The target is a glyoxalase-related protein domain-containing protein from Alphaproteobacteria.

Target sequence: MPHTPLPALETLKDQAKRLRARLAQEDQTISHSRALELIAAQYGFRDWNTLHAKVGNRPPLNPWMLGARVSGTYLGHKFTAEVISVQAIQNRPGYYRLTMKFDEPVDVVTFESFSAFRRRINCTIDETGRSPSKTSDGRPHVELSW

Starting minibinder: SRKYILTLIFNDDGTPSGDPENAMTFVFYLSKSNADKVLEEFRSWLEKNYSKEATEKMAAVLKKYVELIKSQ

All structures and binding changes here come from a structure prediction model's assessment of each interface, not from measurement.

## Mutant 1: positions 45 and 59

In this binder, mutating tryptophan 45 to leucine and alanine 59 to leucine is predicted to boost binding greatly. Trp45, on the first helix, lay against the target's hydrophobic Leu75, Val108, Val109 and Phe114. The smaller leucine reaches only Val109 and Phe114, while binder Asn49 picks up target Leu75 and His141. Position 59, on the second helix, makes no steady target contact, so any benefit there is presumably to the fold. The credit cannot be divided, and the pair becomes the incumbent, the design to beat.

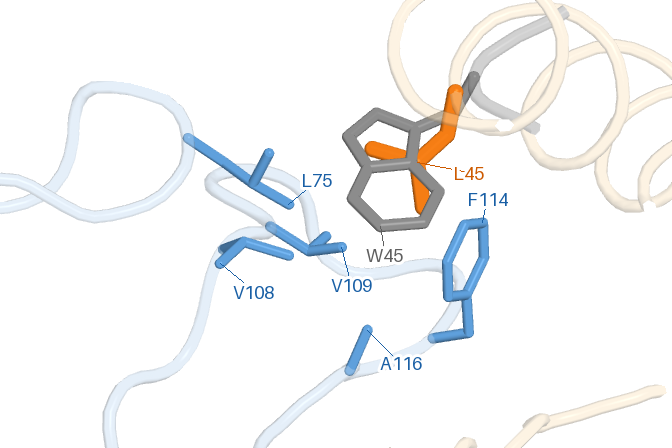
Tryptophan 45 to leucine near target Leu75, Val108, Val109 and Phe114, with the old side chain gray, the new one orange and the target blue. Throughout, dashed lines are the polar contacts of just the one model drawn; some don't hold up in repeat predictions, and the text doesn't count them.

## Mutant 2: positions 29 and 42

Next comes the binder carrying tyrosine 29 to lysine and phenylalanine 42 to tyrosine, which is expected to outperform the incumbent. Lys29, on the second strand, keeps the backbone pairing with target Ser113 but gives up tyrosine's contact with Phe114. Helical position 42 rests against that same Phe114 before and after. Lysine may suit the nearby acidic Glu112 of the target, although no salt bridge appears. Both mutations are carried forward.

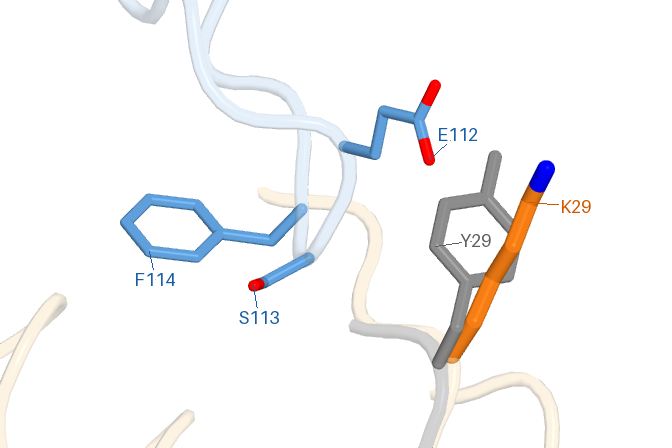
Tyrosine 29 to lysine beside target Glu112, Ser113 and Phe114.

## Mutant 3: positions 45, 47, 57 and 65

From what the model says, combining leucine 45 to tryptophan, glutamate 47 to lysine, lysine 57 to leucine and tyrosine 65 to phenylalanine likely enhances binding. The restored tryptophan again covers target Leu75 and Val108, and Lys47 hydrogen bonds through its backbone to target Ser136, which glutamate only grazed. Positions 57 and 65 make no steady target contact.

Farther away, a hydrogen-bond network forms: the Phe10 backbone to target Arg118, Asn11 to target Arg97, and the Asp12 backbone to target Tyr74. Salt bridges from Asp12 to target Arg118 and from Lys48 to target Asp137 disappear. All four mutations are kept, and tryptophan's return cautions against crediting the first gain to Leu45.

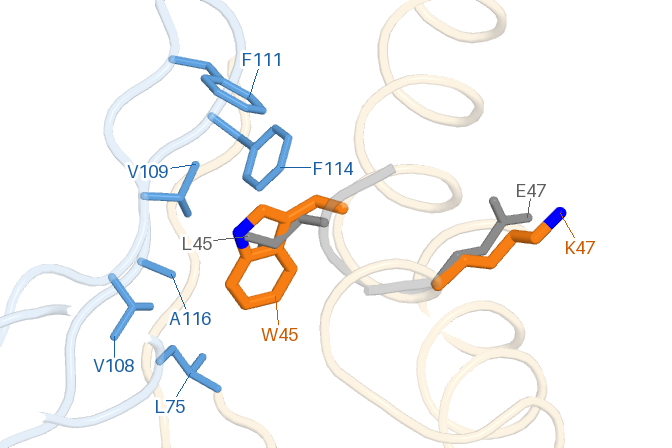
Leucine 45 to tryptophan and glutamate 47 to lysine, with target Leu75, Val108, Val109 and Phe114.

## Mutant 4: positions 10 and 19

The mutations phenylalanine 10 to lysine and aspartate 19 to threonine severely compromise predicted affinity. Lys10, on the first strand, loses the backbone bond to target Arg118, perhaps because like charges repel. In the following loop, Thr19 drops aspartate's hydrogen bond to target Asn122. The rest of the network dissolves and Asp12 returns to its salt bridge. Neither mutation is kept.

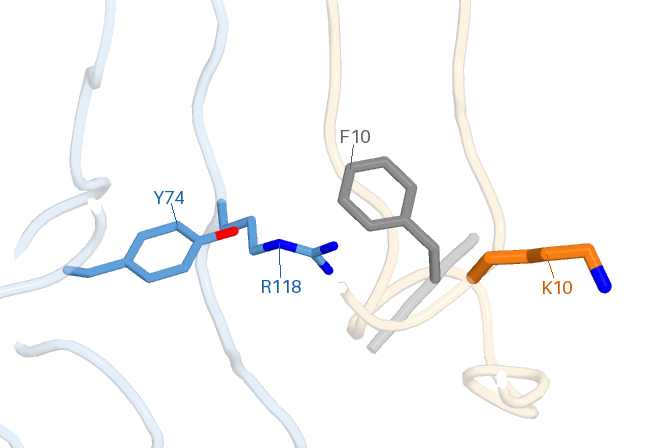
Phenylalanine 10 to lysine near target Tyr74 and Arg118.

## Mutant 5: positions 19 and 28

With aspartate 19 to serine and phenylalanine 28 to leucine in place, the binder is predicted to fall far below the incumbent. Serine also fails to hold target Asn122, suggesting that this bond needs aspartate's carboxylate. Leu28 still meets target Phe114, but without an aromatic ring. The network at binder residues 10 to 12 again gives way to the salt bridge, and the incumbent stands.

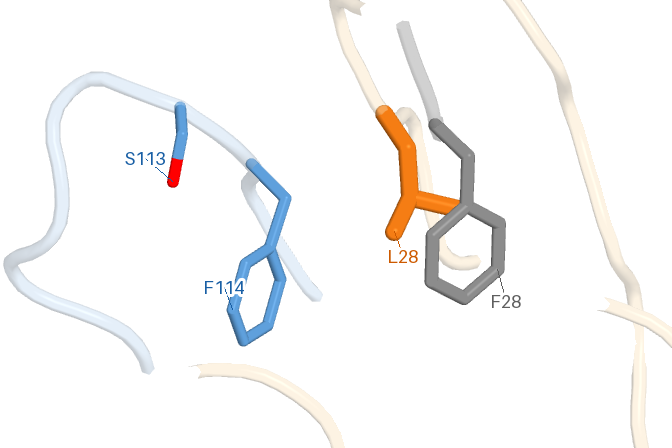
Phenylalanine 28 to leucine beside target Ser113 and Phe114.

## Mutant 6: positions 27 and 28

In this binder, valine 27 to glutamate with phenylalanine 28 to valine sharply reduces predicted binding. Glu27 preserves the backbone pairing with target Ser115 and adds contact with Phe117, while Val28 still touches Phe114. However, binder Met24 and Thr25 lose contact with target Tyr74 and Phe117, respectively. Glutamate favors strands less than valine does, and a smaller residue 28 may support the interface poorly. Both are discarded.

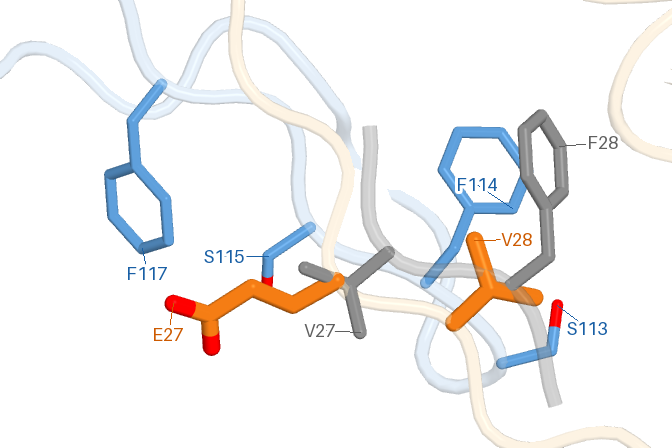
Valine 27 to glutamate and phenylalanine 28 to valine along target Ser113, Phe114, Ser115 and Phe117.

## Mutant 7: positions 10 and 45

Here the binder carries phenylalanine 10 to glutamine and tryptophan 45 to valine, and is expected to underperform the incumbent badly. Gln10 loses target Arg118 despite being neutral, so repulsion cannot be the whole explanation at this position; the ring may help place the backbone. Val45 touches target Val109, Phe111 and Phe114 but leaves Leu75 and Val108. Leucine also left those in an improved mutant, so this loss alone may not explain the drop. The incumbent remains.

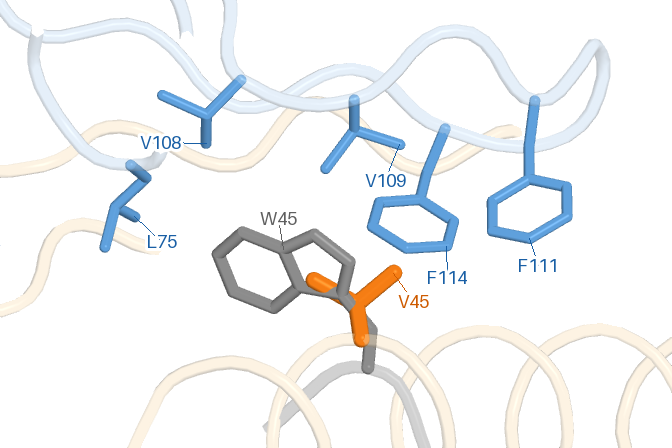
Tryptophan 45 to valine among target Leu75, Val108, Val109, Phe111 and Phe114.

## Mutant 8: positions 22 and 26

By the model's account, asparagine 22 to serine with phenylalanine 26 to tryptophan likely diminishes binding greatly. Loop residue Asn22 hydrogen bonded to target Arg118 and the backbone of Asn122; the shorter serine only brushes Arg118 and Arg120. Trp26 adds target Phe114 to its contact with Ala116, but the network at residues 10 to 12 breaks. Extra hydrophobic contact apparently cannot offset these polar losses, and neither mutation survives.

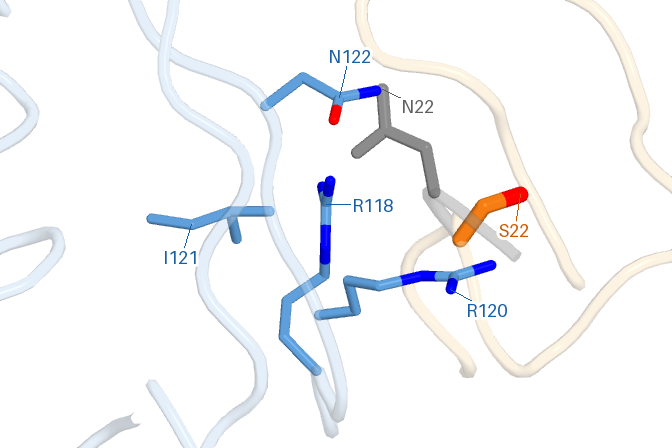
Asparagine 22 to serine near target Arg118, Arg120, Ile121 and Asn122.

## Mutant 9: positions 13, 19, 20 and 23

Together, aspartate 13 to glutamate, aspartate 19 to serine, proline 20 to glycine and alanine 23 to glutamate heavily compromise computed affinity. Glu13 leaves target Ser133, Ser19 lets go of target Asn122, and Glu23 forms no salt bridge with the nearby target arginines. Position 20 has no steady target contact, but replacing rigid proline with glycine could loosen the loop. The network is lost too, and the set is dropped.

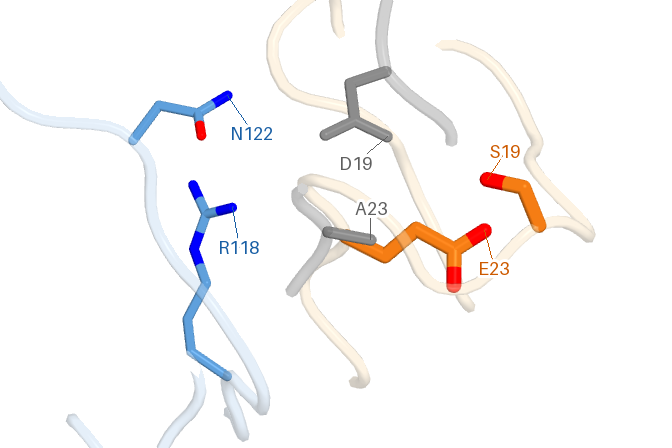
Alanine 23 to glutamate and aspartate 19 to serine near target Arg118 and Asn122.

## Mutant 10: positions 26 and 47

With phenylalanine 26 to leucine and lysine 47 to arginine, the binder trails the incumbent by a wide predicted margin. Leu26 touches target Phe114 as well as Ala116, and Arg47 adds a side-chain hydrogen bond to target Ser136. Yet binder Met24 loses target Tyr74 and Val108. Phe26 may help seat that methionine, since the local contacts do not explain the decline. Neither change is retained.

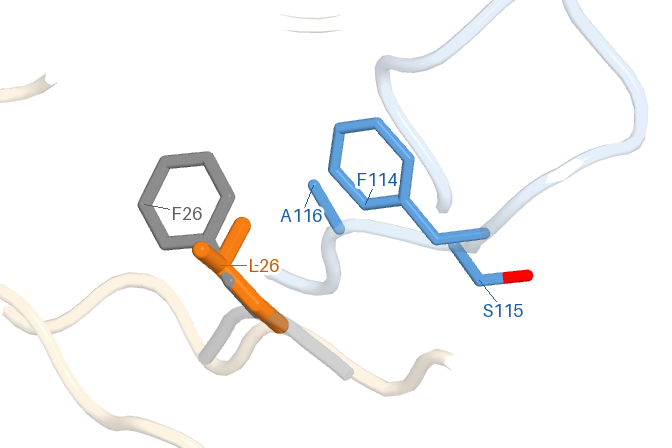
Phenylalanine 26 to leucine beside target Phe114, Ser115 and Ala116.

## Mutant 11: positions 22 and 23

In this binder, asparagine 22 to glutamine with alanine 23 to tyrosine is predicted to reduce binding steeply. Gln22 keeps most of asparagine's interactions and reaches target Ile121, but loses the side-chain bond to Arg118. Tyr23 only skims target Phe117 and Arg118, while binder Thr25 loses its packing against Phe117. With serine also faring poorly, position 22 may need asparagine's exact reach, though neither replacement comes alone. The incumbent holds.

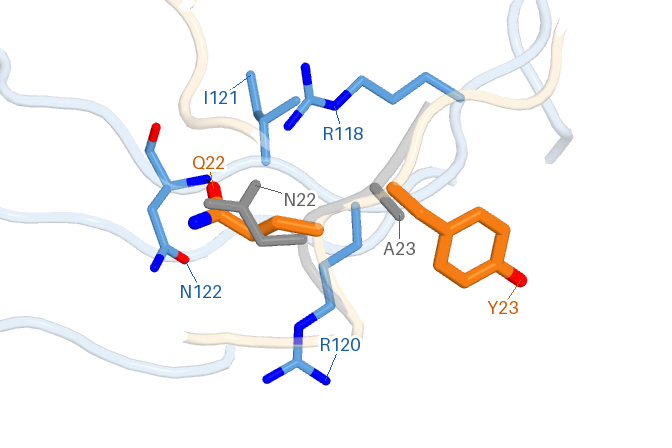
Asparagine 22 to glutamine and alanine 23 to tyrosine near target Arg118, Arg120, Ile121 and Asn122.

## Mutant 12: positions 9, 23, 43 and 54

This mutant carries isoleucine 9 to serine, alanine 23 to glutamate, arginine 43 to lysine and alanine 54 to glutamine, and is expected to bind far less well than the incumbent. Glu23 merely grazes the target, and the other positions make no steady contact with it. Still, the network at residues 10 to 12 collapses, possibly because hydrophobic Ile9 was steadying the first strand. None is carried forward.

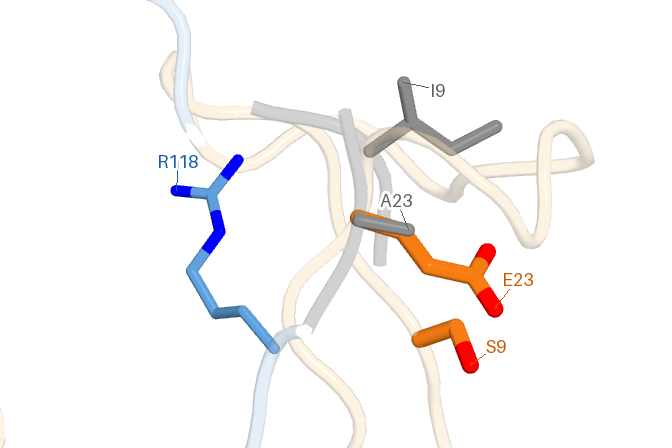
Alanine 23 to glutamate and isoleucine 9 to serine, with target Arg118.

## Mutant 13: positions 21 and 48

The model suggests that glutamate 21 to alanine with lysine 48 to methionine likely diminishes binding. Ala21 still touches target Arg120, and Met48 retains the backbone bonds to target Ser136. The contacts do not explain the loss, although removing a negative charge beside an arginine could weaken longer-range attraction. Both are rejected.

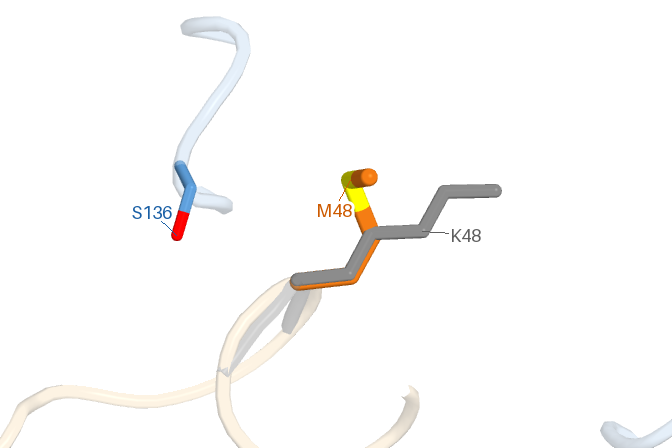
Lysine 48 to methionine beside target Ser136.

## Mutant 14: positions 29 and 42

The lysine 29 to arginine and tyrosine 42 to phenylalanine mutations compromise predicted affinity. Arg29 keeps its pairing with target Ser113 and adds a bond to the Glu112 backbone, while Phe42 still meets target Phe114. The distant network, however, gives way to the Asp12 salt bridge. Reverting position 42 hints that its hydroxyl helps, but arginine confounds the comparison. The incumbent stays.

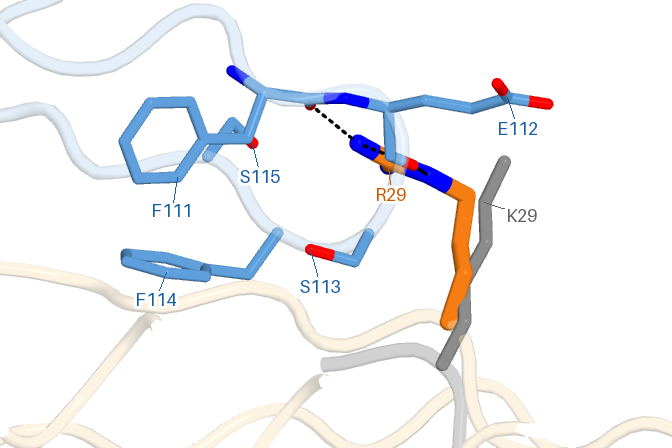
Lysine 29 to arginine along target Phe111, Glu112, Ser113, Phe114 and Ser115.

## Mutant 15: positions 29 and 50

With lysine 29 to glutamate and tyrosine 50 to glutamine in place, the binder is modelled as far weaker than the incumbent. Glu29 loses the backbone pairing with target Ser113, plausibly repelled by neighboring Glu112. In the loop after the first helix, Gln50 fails to reproduce tyrosine's hydrogen bond to target Tyr74. The network also breaks, and the pair is set aside.

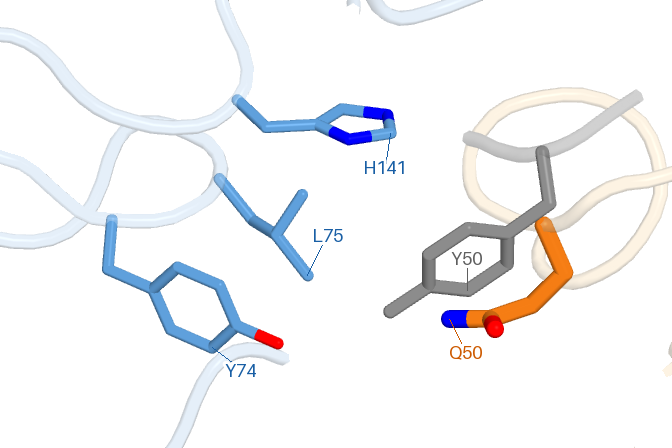
Tyrosine 50 to glutamine near target Tyr74, Leu75 and His141.

## Mutant 16: positions 18 and 41

In this binder, glycine 18 to glutamate with glutamate 41 to glutamine greatly reduces expected binding. Gln41 preserves the hydrogen bond to target Ser113 and gains contact with Phe111. Position 18 makes no steady target contact, but glycine permits backbone angles that glutamate resists. A distorted loop could explain why the network is lost again. Neither mutation is adopted.

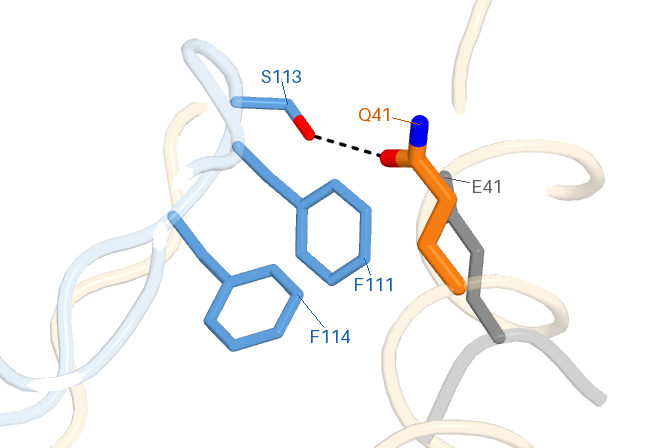
Glutamate 41 to glutamine beside target Phe111, Ser113 and Phe114.

## Mutant 17: positions 11 and 29

Here the binder carries asparagine 11 to glutamine and lysine 29 to glutamate, and is predicted to underperform the incumbent. Gln11 maintains the hydrogen bond to target Arg97, whereas Glu29 has no steady target contact. Glutamate has now broken the Ser113 pairing that tyrosine, lysine and arginine all preserve in two different mutants, making it the likelier culprit. The incumbent is unchanged.

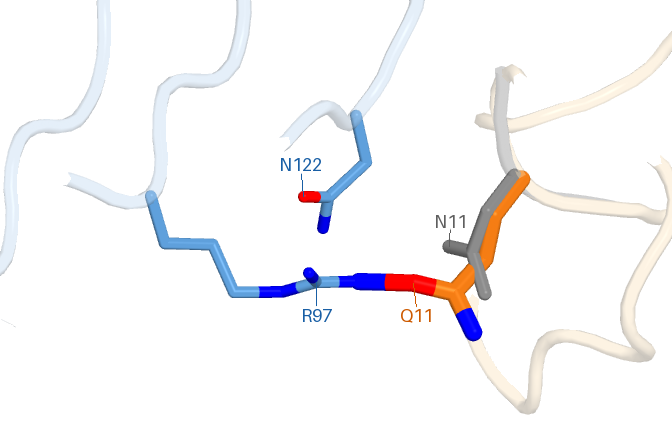
Asparagine 11 to glutamine near target Arg97 and Asn122.

## Mutant 18: positions 26 and 49

According to the model, phenylalanine 26 to leucine with asparagine 49 to valine likely diminishes binding. Leu26 again touches target Phe114 and Ala116. Val49 stays against target Leu75 but loses the backbone bond to His141, perhaps because its branched side chain sits poorly at the helix end. The network yields to the salt bridge once more, and both mutations are dropped.

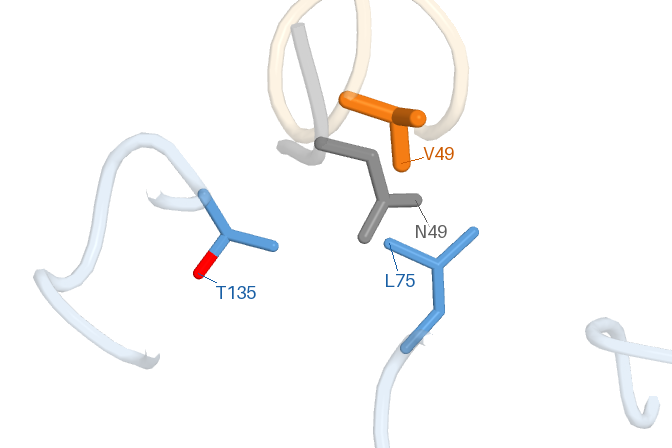
Asparagine 49 to valine near target Leu75 and Thr135.

## What the target wants

The best design is mutant 3, with a confidently modelled interface and far better predicted binding than the start. It carries Lys29, Tyr42, Lys47, Leu57, Leu59 and Phe65, with the original Trp45 restored.

Final sequence: SRKYILTLIFNDDGTPSGDPENAMTFVFKLSKSNADKVLEEYRSWLKKNYSKEATELMLAVLKKFVELIKSQ

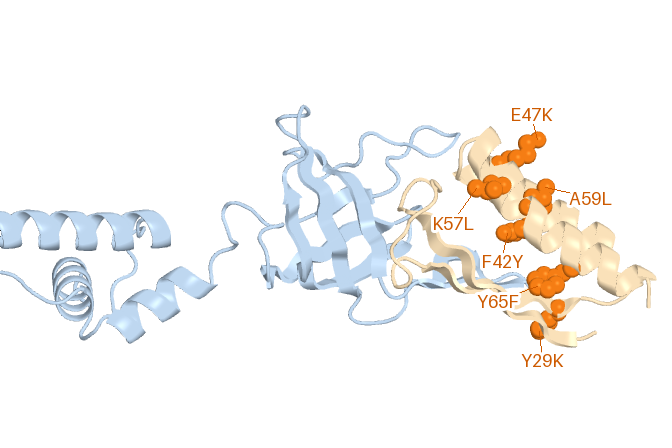
The final complex, with the target pale blue, the binder pale orange and side chains that differ from the start as orange spheres.

The predictions favor a binder strand whose residues 25, 27 and 29 pair with the backbone of target Phe117, Ser115 and Ser113, with lysine rather than an acid at 29. Around it they favor large hydrophobic side chains: Met24, Phe26, Phe28, Tyr42 and Trp45 cover the target patch of Tyr74, Leu75, Val108, Val109, Phe114 and Ala116. Nearby, binder residues 47 to 49 hold target Ser136 and His141 through their backbones, and Tyr50 bonds to target Tyr74.

The polar side of the interface appears to need precise geometry: Phe10, Asn11 and Asp12 for the network, Asp19 for target Asn122, and Asn22 for both Asn122 and Arg118. Because mutations always come in groups, these individual preferences remain inferences. The predictions argue against shrinking the incumbent's aromatics, enlarging Ala23, replacing the loop's Gly18 or Pro20, or trading the network for the Asp12 salt bridge.